The binder, a nanobody, covered a largely helical face of a eukaryotic ACB domain-containing protein, where leucines and aromatic side chains lay among several lysines. Every structure was computed rather than measured, and every effect on binding was a judgement drawn from how the modelled interface was rated.

Target sequence: MANTGCQVTARAAICRFARFSVSRFLINLYTMSLDERFNKAAENVKNLKSKPSDEDLLELYGLFKQATVGDVNTSAPGLLDLKGKAKWNAWNGRKGLSQDQAKEQYIAKADSLVSSLGLA

Starting nanobody: QVQLVESGGGLVQAGDSLTLSCAASGRTFRIDLMGWFRQHPGKEREFVASITVKTGRPYYADSVKGRFTISRDDVKNMVYLQMNSLKPEDTAVYYCAAGDVGLAPYNSDFYDYWGQGTQVTVSS

A model of the two together, with the target as the first chain:
Amino acid sequence: MANTGCQVTARAAICRFARFSVSRFLINLYTMSLDERFNKAAENVKNLKSKPSDEDLLELYGLFKQATVGDVNTSAPGLLDLKGKAKWNAWNGRKGLSQDQAKEQYIAKADSLVSSLGLA
Amino acid sequence: QVQLVESGGGLVQAGDSLTLSCAASGRTFRIDLMGWFRQHPGKEREFVASITVKTGRPYYADSVKGRFTISRDDVKNMVYLQMNSLKPEDTAVYYCAAGDVGLAPYNSDFYDYWGQGTQVTVSS
Repeated sequence: MANTGCQVTARAAICRFARFSVSRFLINLYTMSLDERFNKAAENVKNLKSKPSDEDLLELYGLFKQATVGDVNTSAPGLLDLKGKAKWNAWNGRKGLSQDQAKEQYIAKADSLVSSLGLA
Repeated sequence: QVQLVESGGGLVQAGDSLTLSCAASGRTFRIDLMGWFRQHPGKEREFVASITVKTGRPYYADSVKGRFTISRDDVKNMVYLQMNSLKPEDTAVYYCAAGDVGLAPYNSDFYDYWGQGTQVTVSS
């Protein structure tokens, strides 16, 4: 119980409680939700100063699909569709992660790329 | 699941303007990027322009920046490419493309849906 035991005056108790409540409220206003952080990361990835490697793009692709759809729900592409297979394999490789876990991993990867490649 | 239909191509003279349109239908709720690629005879498709569905932020190839403008009608799921100051080197088949995952606007590998293409021919 955060607000017990203020015995000095009603004015003092009110001031402390109000100050504490406003501070927690302001802290909550400044923290971004997981979805907001995920959406920001997705925008940042489109605006990197340098092009990410194919491997990094495939990792982000798989995590994004896992984050927004969940486990792979399509059949593997035909043998001659090499690029489609690479994308499908990236998504399938994240099978079993929850959507929230995939969002966290996407954000971490995107932040790493922002640090190494810079934002435009 | 998503169908893209281009229109507005044709034969024009150098210096002319032309507007391409692309209608998207079907399961469009997951689309994150829409855009345009073009293919010159005997060459691979190259990026022209794209637009982020959520933010409306556009991306352009250097060769068209300042001459081409991409825009989107959110309500109709339409994408437009306004092409001004056309040059003979702009002659190509133009393809509308859309992708569920917006990673690399310039990279055709990450666009999942493609139209049939519309011919633009710019004579000197």

Residues are numbered sequentially along each chain, without an antibody numbering scheme. Each round edited the baseline, the best design so far, and only improvements were carried forward.

## Round 1: L103M

Binder Leu103, in CDR3, rested against target Leu57, Leu60 and Tyr61. The L103M variant was predicted to perform on par with the baseline. Methionine reached the same three residues, suggesting that this hydrophobic patch accepted a flexible side chain of similar size.

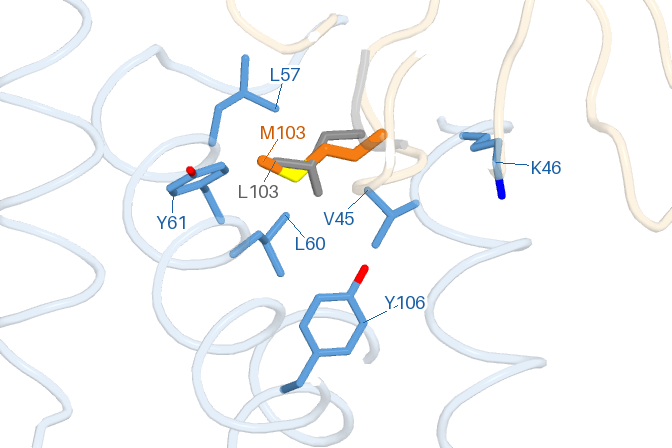
L103M beside target Leu57, Leu60 and Tyr61, with the old side chain gray, the new one orange and target residues blue. Each close-up shows one of several predicted models, with close polar atoms joined by dashes; the discussion ignores those that don't recur across predictions.

## Round 2: Y106W

Binder Tyr106, also in CDR3, lay against Lys51 in a target loop. In the model, Y106W seemed neutral for binding. Tryptophan kept that contact and added target Pro52, so there was apparently room for a larger ring but little benefit.

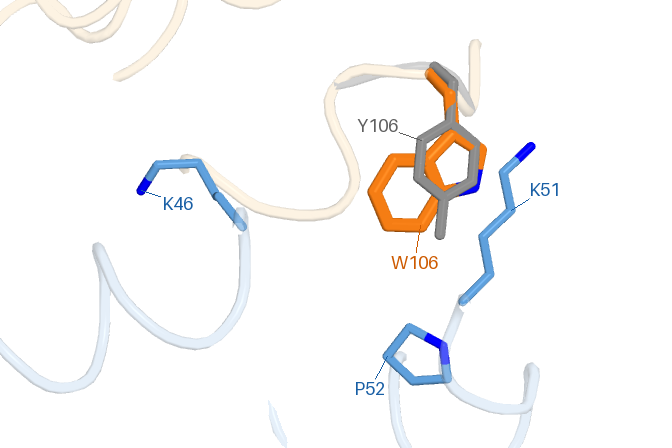
Y106W with target Lys46, Lys51 and Pro52.

## Round 3: Y106F

Y106F removed the hydroxyl from the same ring beside target Lys51. Predicted binding moved downward. Phenylalanine found no steady contact. Since tyrosine and tryptophan both carry a polar group, that feature may have helped to seat the ring.

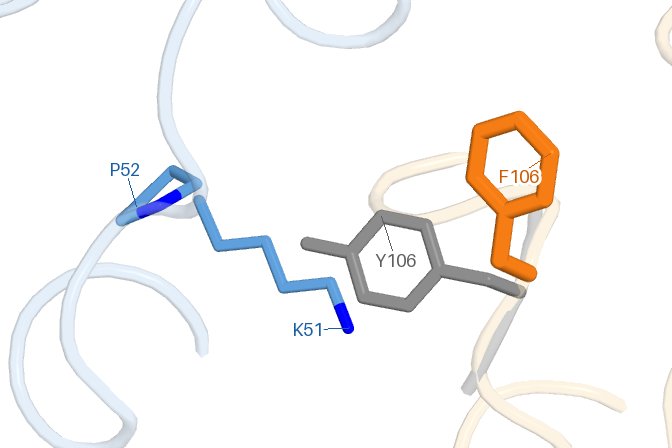
Y106F with target Lys51 and Pro52.

## Round 4: G102V

Binder Gly102, in CDR3, made a backbone hydrogen bond to target Lys46. With G102V, predicted binding held steady. The bond survived, implying that glycine was not essential, although three hydrogen bonds from CDR1 and CDR2 gave way and binder Arg57 gained a salt bridge to target Glu43.

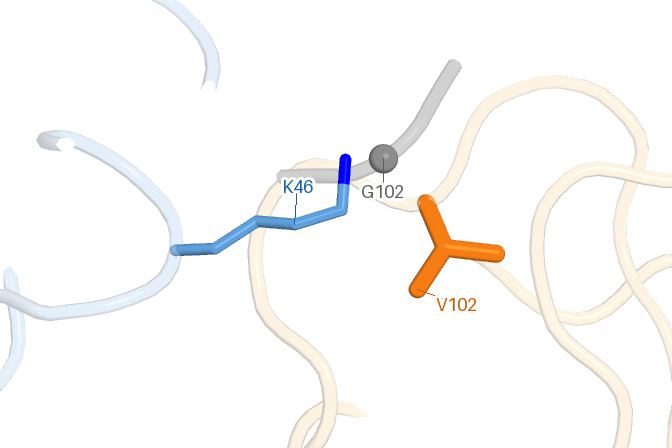
G102V with target Lys46.

## Round 5: R30K+Y106F

Binder Arg30, in CDR1, hydrogen-bonded to the backbone of target Thr68, while binder Tyr106 met target Lys51. The R30K+Y106F variant was expected to bind far less avidly than the baseline. Neither replacement held a steady contact. The drop exceeded that of Y106F alone, suggesting that lysine substituted poorly for arginine's broad hydrogen-bonding group.

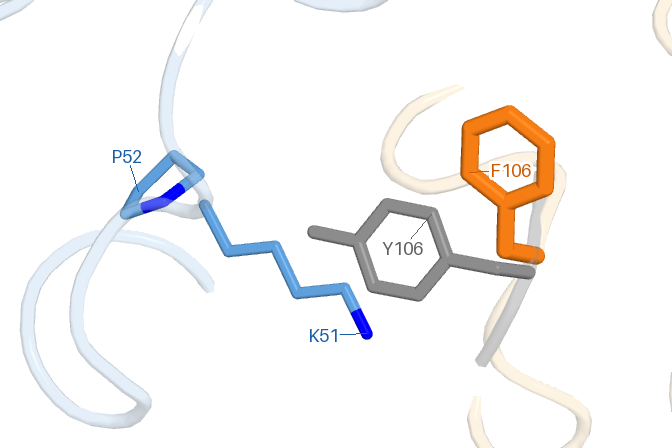
Y106F with target Lys51 and Pro52.

## Round 6: L33D+G102P

Binder Leu33, in CDR1, only grazed target Lys46, the backbone partner of binder Gly102. L33D+G102P improved predicted binding and became the baseline. Asp33 took over the salt bridge to Lys46 from binder Asp32, and binder Thr52 gained a hydrogen bond to that lysine, while binder Arg30 lost its bond. Pro102 gave up its backbone bond and settled against target Phe64. Better charge placement or a stiffer loop could have been responsible, but the edits were not separated.

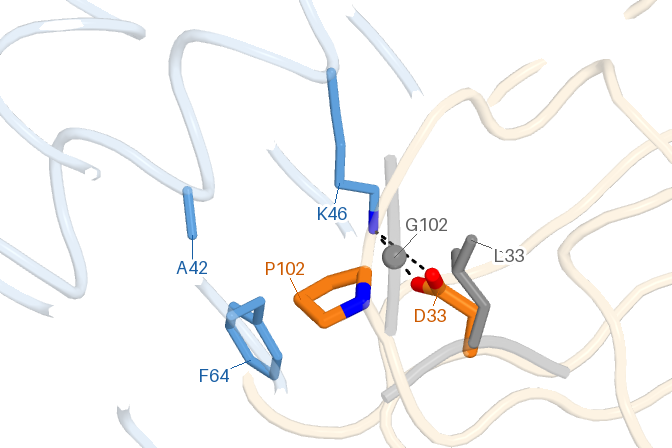
L33D+G102P with target Ala42, Lys46 and Phe64.

## Round 7: L103S+Y106L

Binder Leu103 covered target Leu57, Leu60 and Tyr61, and binder Tyr106 leaned on target Lys51. The L103S+Y106L variant was predicted to perform far worse than the baseline. Leu106 still met Lys51, but Ser103 left the hydrophobic patch, and two hydrogen bonds to target Asn47 disappeared. Lost nonpolar burial was a plausible cause, though losing the ring may also have mattered.

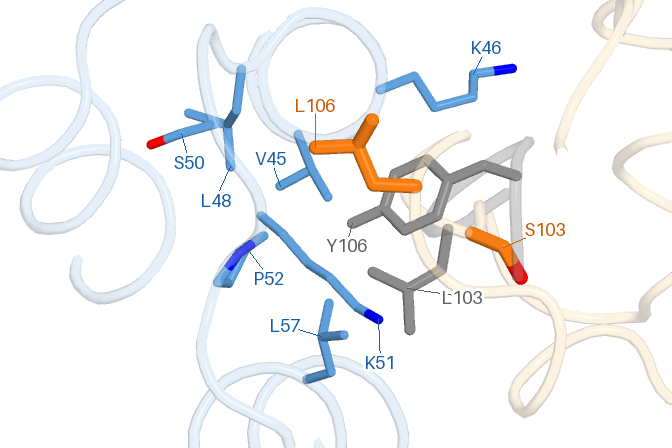
L103S+Y106L with target Val45, Lys46, Lys51, Pro52 and Leu57.

## Round 8: T52S+D100E

Binder Thr52, in CDR2, hydrogen-bonded to target Lys46, and Asp100, in CDR3, now only brushed target Phe64. T52S+D100E appeared to help binding in the model, and both edits were kept. Ser52 lost the hydrogen bond, whereas Glu100 restored the starting design's salt bridge to target Lys65. Glutamate's longer reach offered a likely explanation, although neither edit was tried alone.

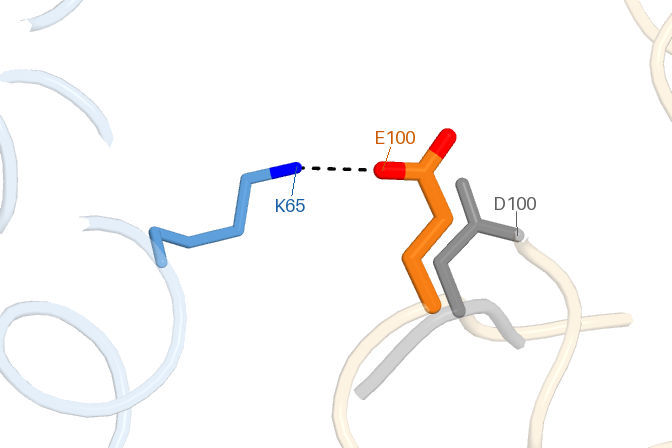
D100E with target Lys65.

## Round 9: Y59Q+Y106S

Binder Tyr59, in CDR2, lay across target Lys46 and Asn47 and hydrogen-bonded to the latter, while binder Tyr106 contacted target Lys51. For Y59Q+Y106S, the direction of predicted binding was downward. Gln59 scarcely reached its partners and Ser106 had no steady contact, suggesting that polarity alone could not replace both broad rings.

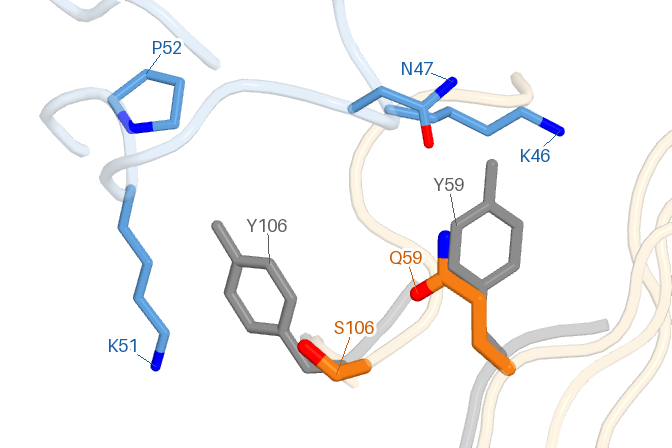
Y59Q+Y106S with target Lys46, Asn47, Lys51 and Pro52.

## Round 10: P102L+D112Q

In CDR3, binder Pro102 sat against target Phe64, and Asp112 formed a salt bridge with target Lys87. With P102L+D112Q, predicted binding weakened sharply. The complex could not be modelled with confidence, so contacts offered no explanation. Added bulk and lost charge were both possible causes.

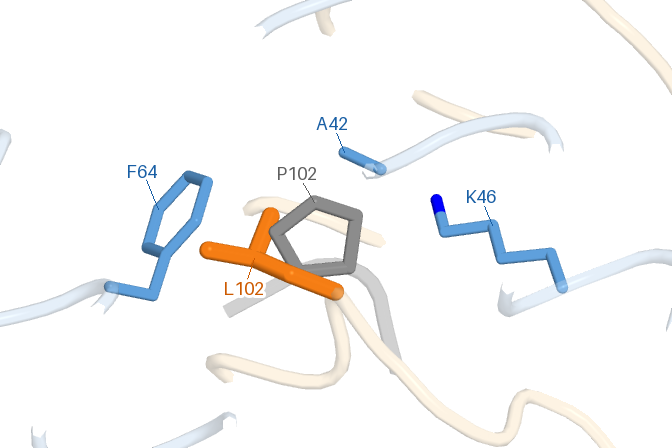
P102L with target Ala42, Lys46 and Phe64.

## Round 11: R57K+D112E

Binder Arg57, in CDR2, hydrogen-bonded to target Asn47, and binder Asp112 paired with target Lys87. The R57K+D112E variant was expected to bind about as well as the baseline. Both interactions persisted, probably because each replacement preserved the original charge.

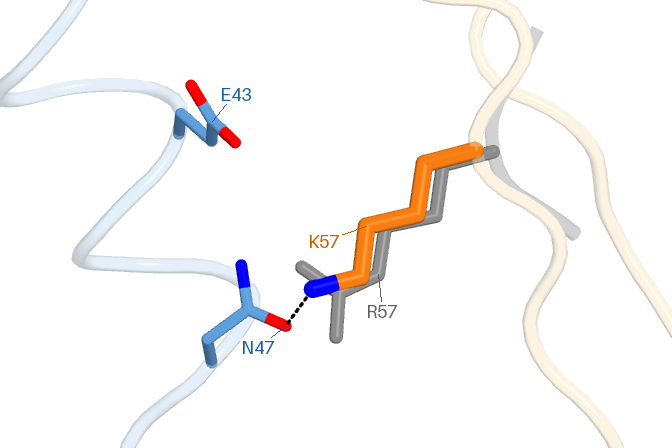
R57K with target Glu43 and Asn47.

## Round 12: Y59T+P102F

Binder Tyr59 contacted target Lys46 and Asn47, and binder Pro102 contacted target Phe64. Relative to the baseline, Y59T+P102F greatly reduced predicted binding. Thr59 made no steady contact, and Phe102 lay against Lys46 instead of Phe64. Threonine may have been too short or phenylalanine too bulky, and their effects could not be told apart.

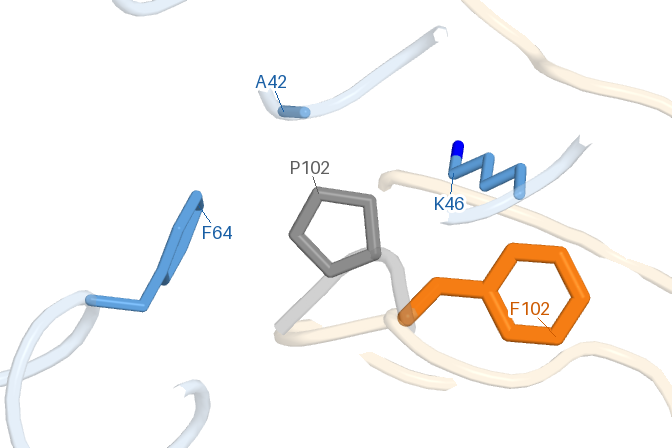
P102F with target Ala42, Lys46 and Phe64.

## Round 13: F110V

Binder Phe110, in CDR3, nestled against target Leu57, Leu58, Tyr61 and Lys87. The F110V variant was predicted to outperform the baseline and replaced it. Valine itself hardly touched the target, but other binder residues gained contacts: Tyr111 a backbone hydrogen bond to target Lys87, Asp112 a hydrogen bond to target Tyr61, and Arg30 packing against target Val69. Removing the ring perhaps let the loop settle more favorably.

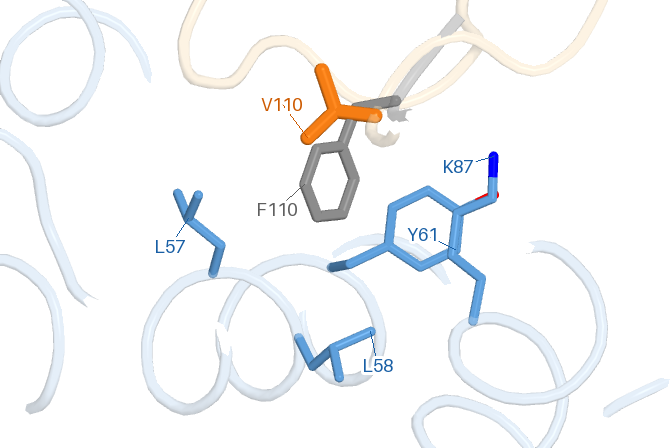
F110V with target Leu57, Leu58, Tyr61 and Lys87.

## Round 14: D112H

Binder Asp112 now packed against and hydrogen-bonded to target Tyr61, alongside its salt bridge to target Lys87. In the model, D112H seemed to hurt binding severely. Histidine lost the salt bridge and merely skimmed Tyr61. Together with the earlier glutamate and glutamine variants, this pointed to a need for negative charge.

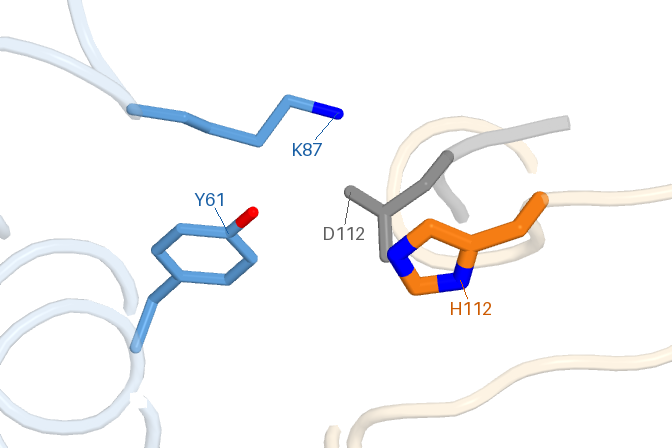
D112H with target Tyr61 and Lys87.

## Round 15: A104I+D109L

In CDR3, binder Ala104 touched target Leu57, while Asp109 formed a salt bridge with target Lys83 and a backbone hydrogen bond to target Lys87. Predicted binding for A104I+D109L fell. Ile104 added target Val45, Lys46 and Pro52, and Leu109 added target Asp54 and Leu58 but lost the salt bridge. Binder Leu103 also left target Leu57, and binder Tyr59 left target Asn47. The extra packing apparently did not repay these losses.

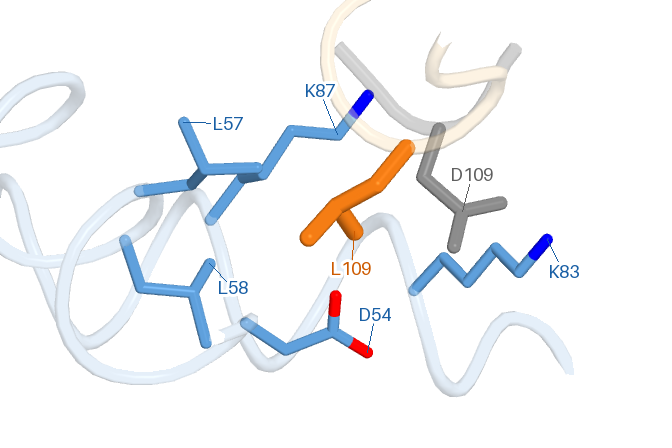
D109L with target Asp54, Leu57, Leu58, Lys83 and Lys87.

## What the predictions favored

The best design, from round 13, carried L33D+T52S+D100E+G102P+F110V. It had a confidently modelled interface and was predicted to bind far better than the starting nanobody.

Final nanobody: QVQLVESGGGLVQAGDSLTLSCAASGRTFRIDDMGWFRQHPGKEREFVASISVKTGRPYYADSVKGRFTISRDDVKNMVYLQMNSLKPEDTAVYYCAAGEVPLAPYNSDVYDYWGQGTQVTVSS

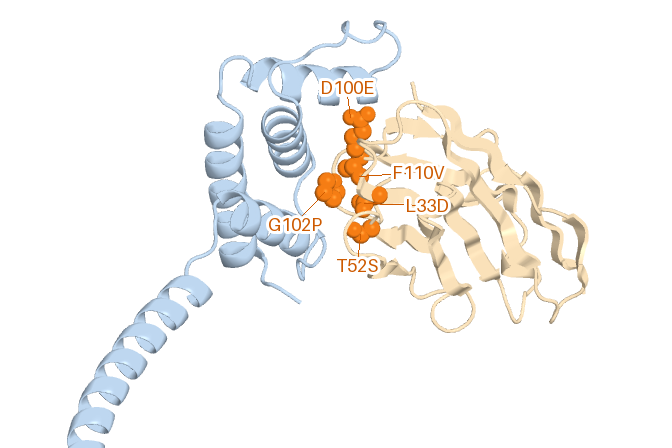
The final complex, with the target pale blue, the binder pale orange and side chains that differ from the start as orange spheres.

The predictions favored a hydrophobic center surrounded by acids. Binder Val101, Pro102 and Leu103 covered the target patch around Leu57, Leu60, Tyr61 and Phe64, with methionine tolerated at 103. Acids at binder positions 33, 100, 109 and 112 paired with target Lys46, Lys65, Lys83 and Lys87, respectively, and the evidence was clearest at 112.

At the binder's edges, the models favored arginine at 30, tyrosine at 59, and tyrosine or tryptophan at 106. Valine suited 110 better than phenylalanine, despite touching less of the target. The clearest changes to avoid were phenylalanine at 106 and histidine at 112. Paired edits also cautioned against serine at 103, bulky residues at 102, smaller residues at 59, and trading the acid at 109 for hydrophobic packing.